# Ranking variants of a minibinder against a UspA family protein

The target was a UspA family protein from Bradyrhizobium.

Target sequence: MTNIMVATDGSKGACRAIDVAADLARALSCDLLIVTVADRLLGEEVRQLPHTGASPSDLLEAFTGQTLKAAEARARELGLSRIEVRTCWGDVTQCLIDLATTTSARMIVVGRRGRGQLAGLLLGSVSHKVVSLAPCAVVVVP

Starting binder sequence: MRVRIERDENGLKVFVKDDDDIEPRAIIYVFYDYVIIDFSGASQELVDQTYDAAIDLNEELVRAR

In silico complex, binder last:
């Protein structure tokens, strides 16, 4: 069974992208793979934490866990039962492309807008780069 | 390069192909709520132009609603 992969950073644009991805997954009888992406600011917050002994991925997951829970809950409200979640940090575009390749994603769903100091600039770089590099069709949610 | 547009009640389907190619370089579905972009062997220049065009077409479709 193939999946529909959707990237979320917790923004309002990401919420619309979750809704679109869920609708597509139901219509195409695909699993849903929700990928939380950590922007540069969240990565810096993790690096500045006191020495705790926890791995970087554990700390990142703690910071992003609420975003994942909300996205998964929304997808379940929309009628999906086969939902997988993952986290990415660092180079968001490359992580999304790598995951799409290794999971054989049928489509990658991204929002046009995201988090950042200048939201339009972040949207232009991530969604455009994903469209450029993806091994599959890309859905851009305005 | 040629662009062909099919229109129906759901949205637009756009085919982008070189004159001599059998298969399109890009197929774009433009709906009210989103666009789907699917490339096959496209140059970076075509990708850039197609992305911008797809967003513009979505905005036109929404305005005409």
């Amino acid at each position: 069974m193939t999946n529909i992969m959707v990237a979320t950073d917790g923004s309002k644009g990401a919420c619309r992208a979750i809704d679109v991805a869920a609708d597509l997954a139901r219509a195409l009888s695909c699993d849903l793979l929700i990928v939380t992406v950590a922007d540069r600011l969240l990565g810096e917050e993790v690096r500045q934490l006191p020495h705790t002994g926890a791995s970087p991925s554990d700390l990142l997951e703690a910071f992003t866990g609420q975003t994942l829970k909300a996205a998964e809950a929304r997808a379940r409200e929309l009628g999906l039962s086969r939902i997988e979640v993952r986290t990415c940090w660092g180079d968001v575009t490359q992580c999304l492309i790598d995951l799409a390749t290794t999971t054989s994603a049928r489509m990658i769903v991204v929002g046009r807008r995201g988090r950042g100091q200048l939201a339009g600039l972040l949207l232009g770089s991530v969604s455009h780069k994903v469209v450029s590099l993806a091994p599959c069709a890309v859905v851009v949610v305005p | 390069m040629r662009v062909r547009i099919e229109r129906d009640e759901n949205g637009l389907k756009v085919f982008v192909k070189d004159d001599d190619d059998i298969e399109p370089r890009a197929i774009i579905y433009v709906f009210y709520d989103y666009v789907i972009i699917d490339f096959s062997g496209a140059s970076q220049e075509l990708v850039d132009q197609t992305y911008d065009a797809a967003i513009d077409l979505n905005e036109e479709l929404v305005r005409a609603r």

All structures and binding effects described here were computed, and none has been tested by experiment.

## Candidate 1: valine 35 to phenylalanine

The binder's Val35, in strand 4, shared a backbone hydrogen bond with the target's Val140. With phenylalanine there, predicted binding was weaker, and the starting design remained the incumbent. The ring added packing against Val140 and the hydrogen bond survived, so the contacts did not explain the loss.

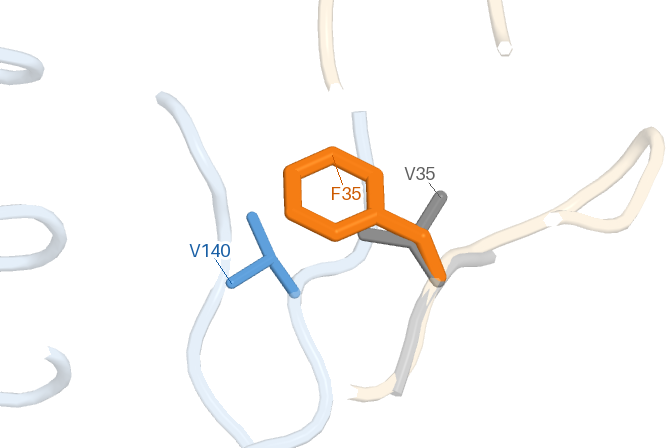
Valine 35 to phenylalanine beside target Val140, with the old side chain gray, the new one orange and the target blue. In every panel, a dashed line is a polar contact in that particular model; the text follows the consensus of the predictions, so the two can differ.

## Candidate 2: aspartate 21 to serine, isoleucine 55 to leucine

The binder's loop residue Asp21 had no lasting target contact, while Ile55, in helix 1, rested against the target's Arg112. Predicted affinity increased, and both mutations were carried forward. Ser21 stayed off the interface and Leu55 still met Arg112. Leucine may have fitted more comfortably, but either mutation could have been responsible.

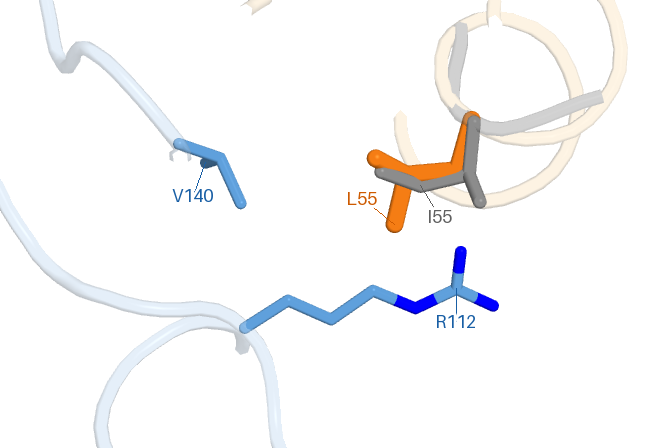
Isoleucine 55 to leucine, with target Arg112 and Val140.

## Candidate 3: leucine 55 to glutamate

Glutamate replaced the binder's Leu55, which lay against the target's Arg112. The modelled interaction got much weaker, and leucine stayed. The binder could not be placed reliably, leaving its contacts unknown. Although an acid might seem a natural partner for arginine, this position probably needed a nonpolar surface.

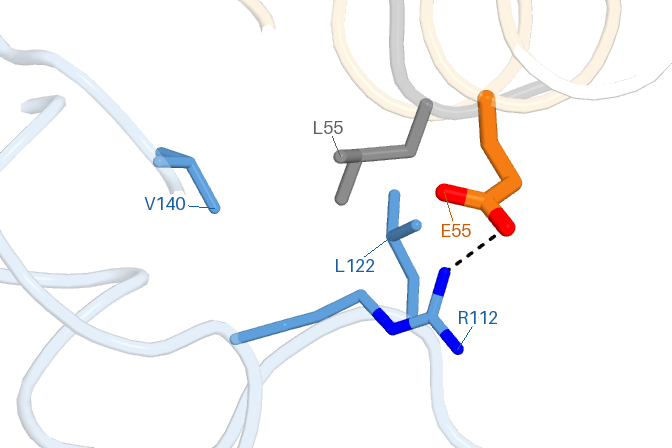
Leucine 55 to glutamate, with target Arg112, Leu122 and Val140.

## Candidate 4: leucine 57 to isoleucine, glutamate 59 to lysine

In the binder's helix 1, Leu57 made no consistent target contact, whereas Glu59 formed salt bridges with the target's Arg112 and Arg115. The pair was predicted to diminish binding and was dropped. Neither new residue engaged the target. Reversing a charge beside arginines was the likelier cause, though it was not tested alone.

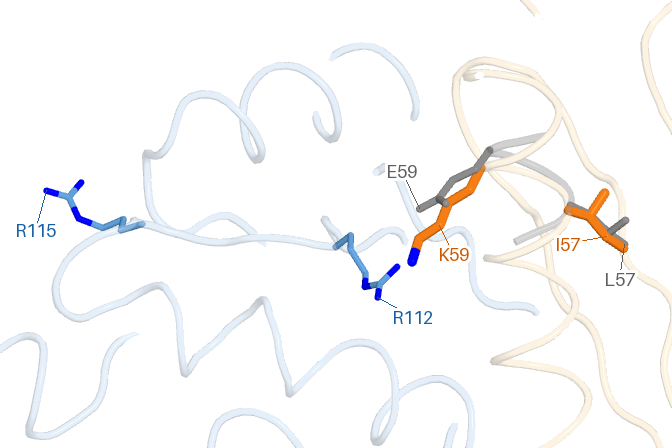
Glutamate 59 to lysine and leucine 57 to isoleucine, with target Arg112 and Arg115.

## Candidate 5: tyrosine 51 to glutamine

The binder's Tyr51, in helix 1, hydrogen-bonded to the target's Ser127 and leaned on His128 and Val131. Predicted affinity decreased sharply with glutamine, so the incumbent stood. Gln51 touched Val131 and hydrogen-bonded to His128 but lost Ser127, while the binder's Leu55 gained contact with target Val140. The new bonds apparently could not replace the broad ring and its hydroxyl.

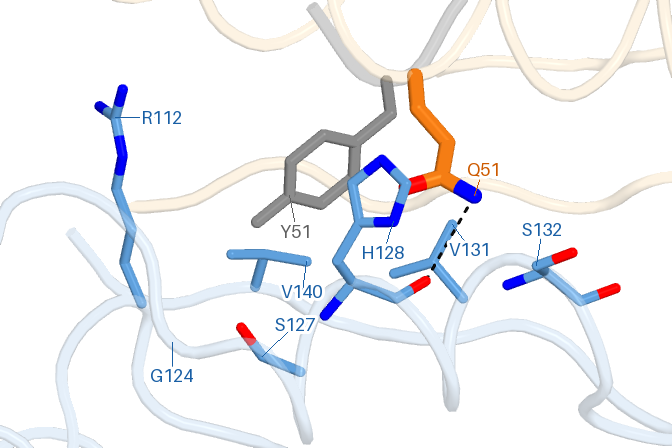
Tyrosine 51 to glutamine, with target residues including Ser127, His128 and Val131.

## Candidate 6: tyrosine 34 to phenylalanine

The binder's loop residue Tyr34 covered the target's Val20, Val139 and Val141. Removing its hydroxyl left predicted binding essentially unchanged, and tyrosine was retained. Phe34 met the same valines, and the binder's Val35 gained packing against target Val140. On this hydrophobic patch, the hydroxyl seemed dispensable.

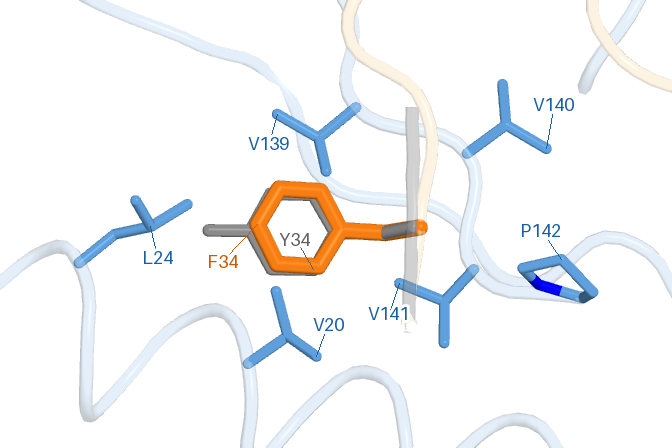
Tyrosine 34 to phenylalanine, with target residues including Val20, Val139 and Val141.

## Candidate 7: valine 35 to tryptophan, isoleucine 36 to valine

Along the binder's strand 4, Val35 paired with the backbone of target Val140, and Ile36 touched target Val139. Predicted binding was far weaker, and neither mutation was kept. No dependable binding geometry emerged. Bulky tryptophan may have disturbed the strand pairing, or the shorter valine may have loosened the packing.

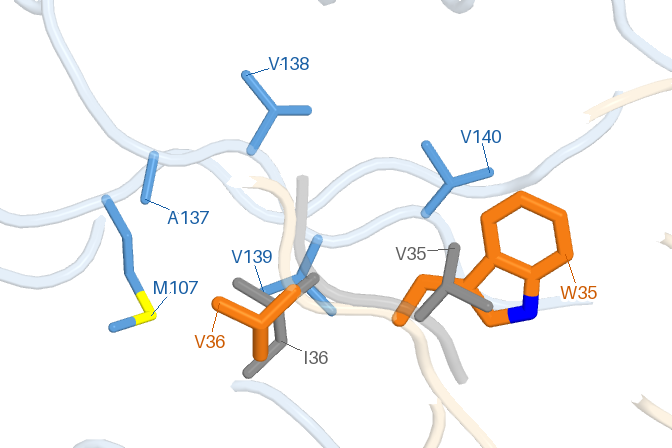
Valine 35 to tryptophan and isoleucine 36 to valine, near target Met107, Val139 and Val140.

## Candidate 8: lysine 17 to tyrosine, leucine 55 to phenylalanine

The binder's Lys17, in strand 2, had no stable target contact, and Leu55 touched the target's Arg112. Together the mutations were predicted to boost binding, and this candidate became the incumbent. Tyr17 stayed off the interface, while Phe55 kept Arg112 and also reached the target's Val140 and Pro142. Wider nonpolar coverage plausibly helped, although a contribution from Tyr17 could not be excluded.

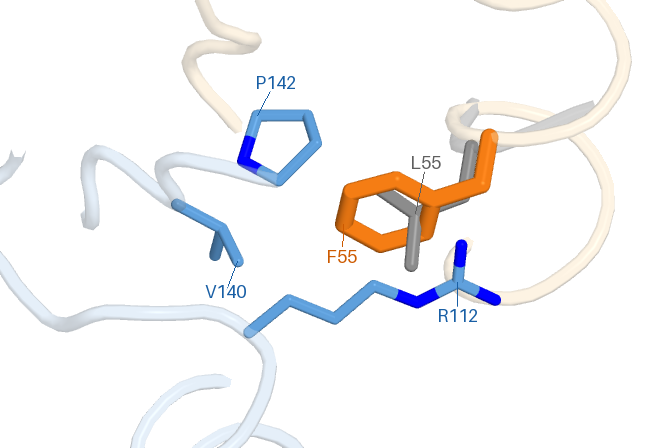
Leucine 55 to phenylalanine, with target Arg112, Val140 and Pro142.

## Candidate 9: isoleucine 37 to valine, phenylalanine 55 to glutamine

The binder's Ile37, in strand 4, touched target Val131 and shared a backbone hydrogen bond with Val138. Its Phe55 covered target Arg112, Val140 and Pro142. The modelled interaction became far weaker, and the incumbent held. The new contacts were uncertain, but both mutations removed hydrophobic surface, which probably undermined the fit.

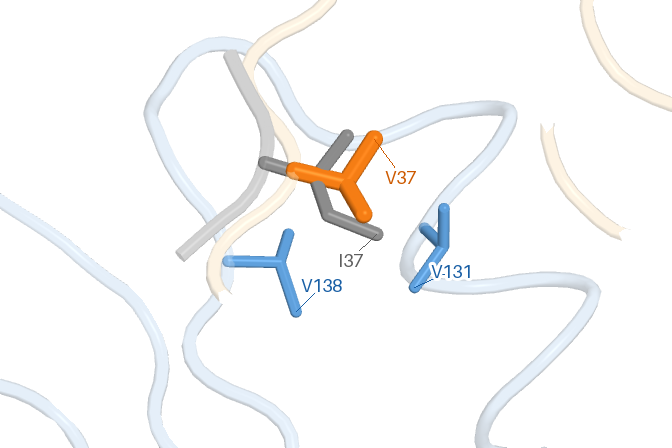
Isoleucine 37 to valine, with target Val131 and Val138.

## Candidate 10: tyrosine 51 to serine

Serine replaced the binder's Tyr51, the partner of target Ser127, His128 and Val131. Predicted affinity decreased greatly, so tyrosine stayed. The model gave no trustworthy arrangement of the complex. Serine offered a hydroxyl too, but presumably lacked the reach and packing surface of the ring.

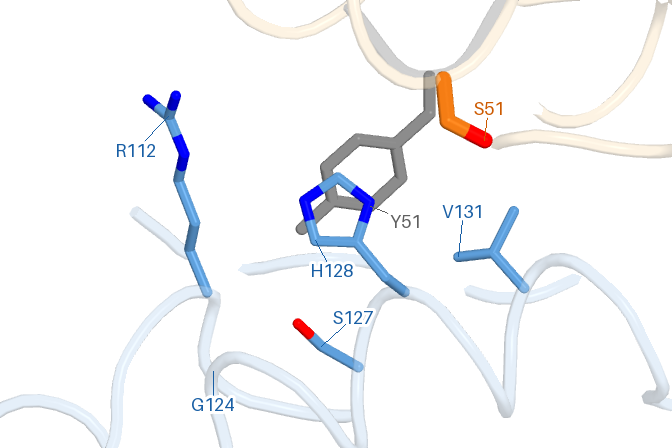
Tyrosine 51 to serine, near target Ser127, His128 and Val131.

## Candidate 11: glutamate 59 to glycine

The binder's Glu59 formed a salt bridge with target Arg112. Glycine was predicted to diminish binding severely and was rejected. Gly59 made no lasting contact, and the binder's Asp38 lost target Ala137. The binder's Asp52 bridged to Arg112 instead, apparently without compensating. Glycine's flexibility may also have loosened the helix.

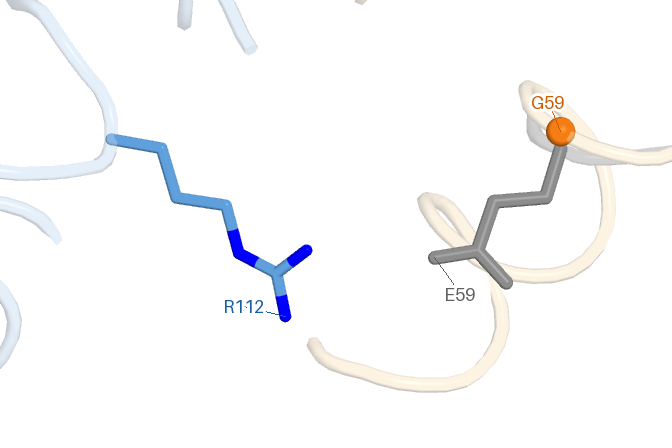
Glutamate 59 to glycine, with target Arg112.

## Candidate 12: tyrosine 34 to alanine, aspartate 38 to alanine

The binder's Tyr34 lay over target Val20, Val139 and Val141, and its Asp38, in strand 4, met target Ala137. Predicted binding was weaker, leaving the incumbent in place. Ala38 kept its contact, but Ala34 only grazed target Val139, Val140 and Pro142, and the binder's Phe55 lost Pro142. Uncovering the valine patch seemed the likelier cause.

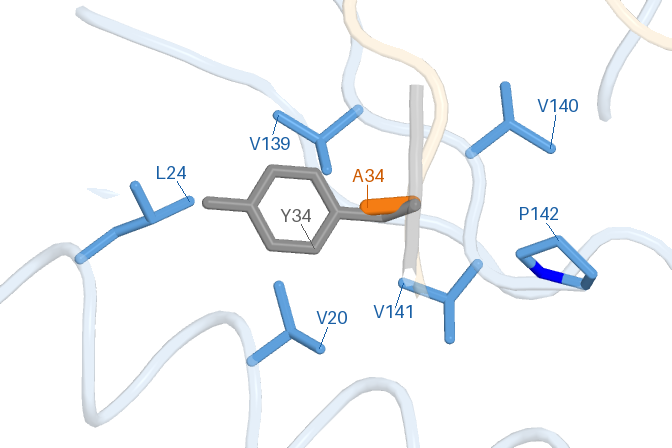
Tyrosine 34 to alanine, near target Val20, Val139 and Val141.

## Candidate 13: valine 35 to isoleucine, tyrosine 51 to glutamate

The binder's Val35 bonded to the backbone of target Val140, while Tyr51 engaged target Ser127, His128 and Val131. Predicted affinity decreased steeply, and both mutations were discarded. No reliable contacts could be read. The result matched earlier losses of the ring at position 51, though isoleucine may have contributed.

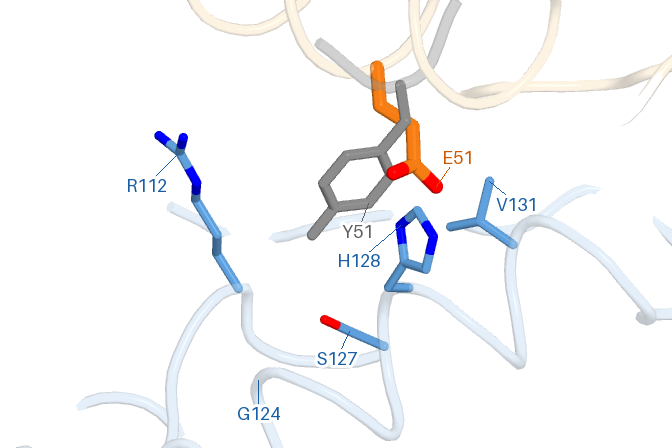
Tyrosine 51 to glutamate, near target Ser127, His128 and Val131.

## Candidate 14: tyrosine 51 to tryptophan, phenylalanine 55 to tryptophan

The binder's Tyr51 contacted target Ser127, His128 and Val131, and Phe55, a helical turn away, contacted target Arg112, Val140 and Pro142. With both rings enlarged, the modelled interaction got weaker, and the incumbent remained. Trp55 kept the same partners. Trp51 additionally reached Arg112 and Val140 but lost the hydrogen bond to Ser127. That loss, or crowding between the rings, may have outweighed the extra packing.

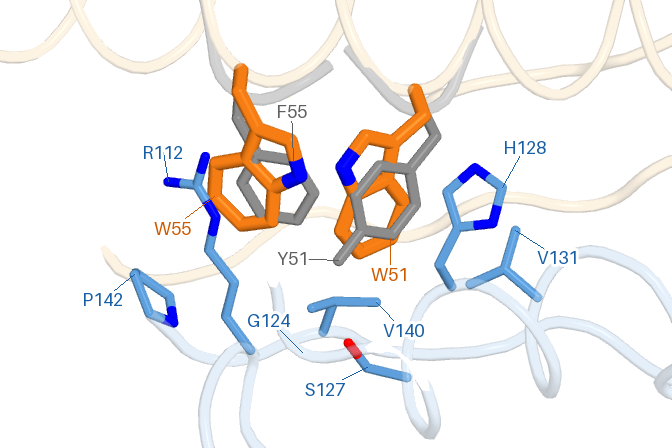
Tyrosine 51 and phenylalanine 55 to tryptophan, near target Arg112, Ser127, His128 and Val140.

## Candidate 15: aspartate 38 to glutamate, phenylalanine 55 to arginine

The binder's Asp38 touched target Ala137, and Phe55 sat against target Arg112, Val140 and Pro142. These mutations made predicted binding much weaker and were not adopted. The binder's placement was unresolved. Arginine could have been repelled by Arg112, but its effect was not separated from that of the longer acid.

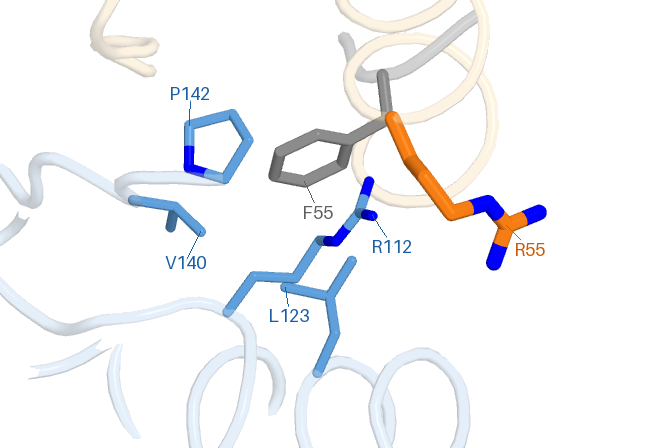
Phenylalanine 55 to arginine, with target Arg112, Leu123, Val140 and Pro142.

## Candidate 16: valine 35 to histidine, phenylalanine 55 to histidine

Histidines replaced the binder's Val35, backbone partner of target Val140, and Phe55, which met target Arg112, Val140 and Pro142. The pair was predicted to diminish binding greatly and was set aside. No convincing complex formed in the model. Histidine was perhaps too polar at one or both sites, despite being aromatic.

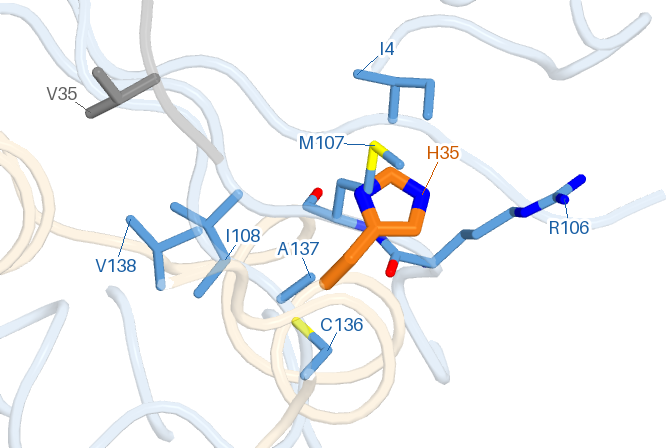
Valine 35 to histidine, laid onto the incumbent's pose, near target Met107, Ala137 and Val138.

## Candidate 17: aspartate 8 to leucine

The binder's Asp8, in strand 1, made no persistent contact with the target. With leucine, predicted binding was stronger, and the mutation joined the incumbent. Leu8 did not engage the target either, so the contacts offered no explanation. An indirect effect on the binder's fold was possible.

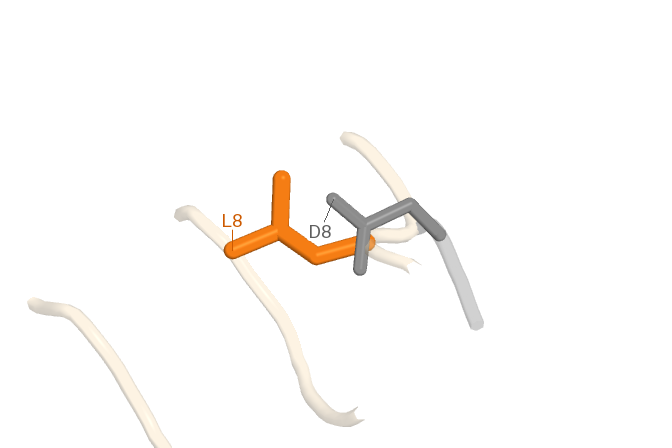
Aspartate 8 to leucine, with no target residue near enough to draw.

## Candidate 18: tyrosine 34 to serine, aspartate 38 to valine

The binder's Tyr34 rested on target Val20, Val139 and Val141, and Asp38 on target Ala137. The modelled interaction got much weaker, and neither mutation was retained. Val38 still met Ala137, whereas Ser34 merely brushed target Val139, Val140 and Pro142. A small polar residue probably suited the valine patch poorly, though Val38 may have added to the loss.

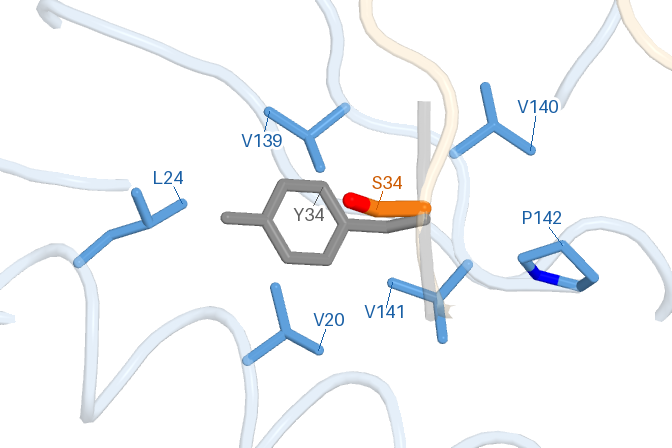
Tyrosine 34 to serine, near target Val20, Val139 and Val141.

## Candidate 19: tyrosine 34 to phenylalanine, glutamine 44 to threonine

The binder's Tyr34 covered the target's valine patch, and Gln44, in helix 1, hydrogen-bonded to target Ser132. Predicted affinity decreased, so the incumbent stayed. Phe34 preserved the packing, but Thr44 lost Ser132. Because phenylalanine alone had been neutral in an earlier incumbent, threonine was the likely cause, perhaps being too short to reach.

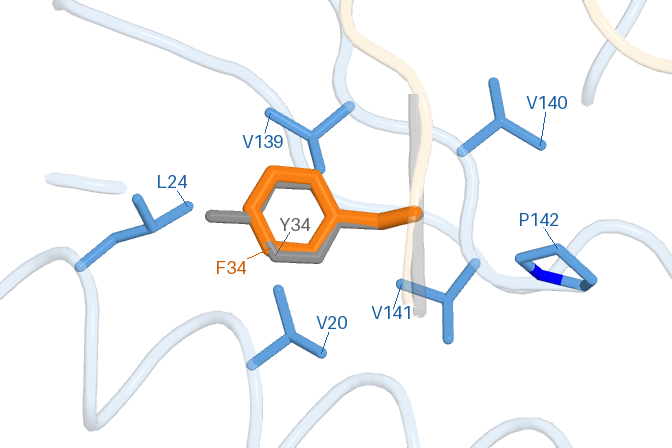
Tyrosine 34 to phenylalanine, near target Val20, Val139 and Val141.

## The final design

The best design was candidate 17, with predicted binding far stronger than that of the start. It carried aspartate 8 to leucine, lysine 17 to tyrosine, aspartate 21 to serine and isoleucine 55 to phenylalanine, the last by way of leucine.

Final binder sequence: MRVRIERLENGLKVFVYDDDSIEPRAIIYVFYDYVIIDFSGASQELVDQTYDAAFDLNEELVRAR

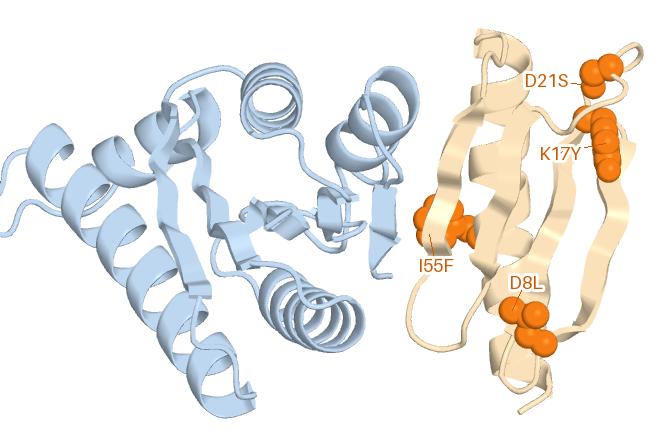
The final complex, with the target pale blue, the binder pale orange and side chains that differ from the start as orange spheres.

## What the predictions favored against this target

The predictions favored a binder strand paired with the target's own, with binder Val35 and Ile37 bonded to the backbones of target Val140 and Val138. Alongside, binder Ile36 met target Val139, Asp38 met target Ala137, and Ile37 and Phe39 met target Val131. Binder position 34 did best with tyrosine or phenylalanine over the target's valine patch.

On the binder's helix, the favored side chains were tyrosine at 51 against target Ser127, His128 and Val131, phenylalanine at 55 against target Arg112, Val140 and Pro142, and glutamate at 59 opposite Arg112. Binder Gln44 and Asp48 supplied hydrogen bonds to target Ser132 and His128.

The predictions argued against small residues at binder position 34, bulky rings at 35, nonaromatic polar residues at 51, polar or charged residues at 55, and tryptophans at both 51 and 55. They also disfavored shortening Gln44 or removing the acid at 59. Several of these preferences rested on paired mutations, and were less certain than those tested singly.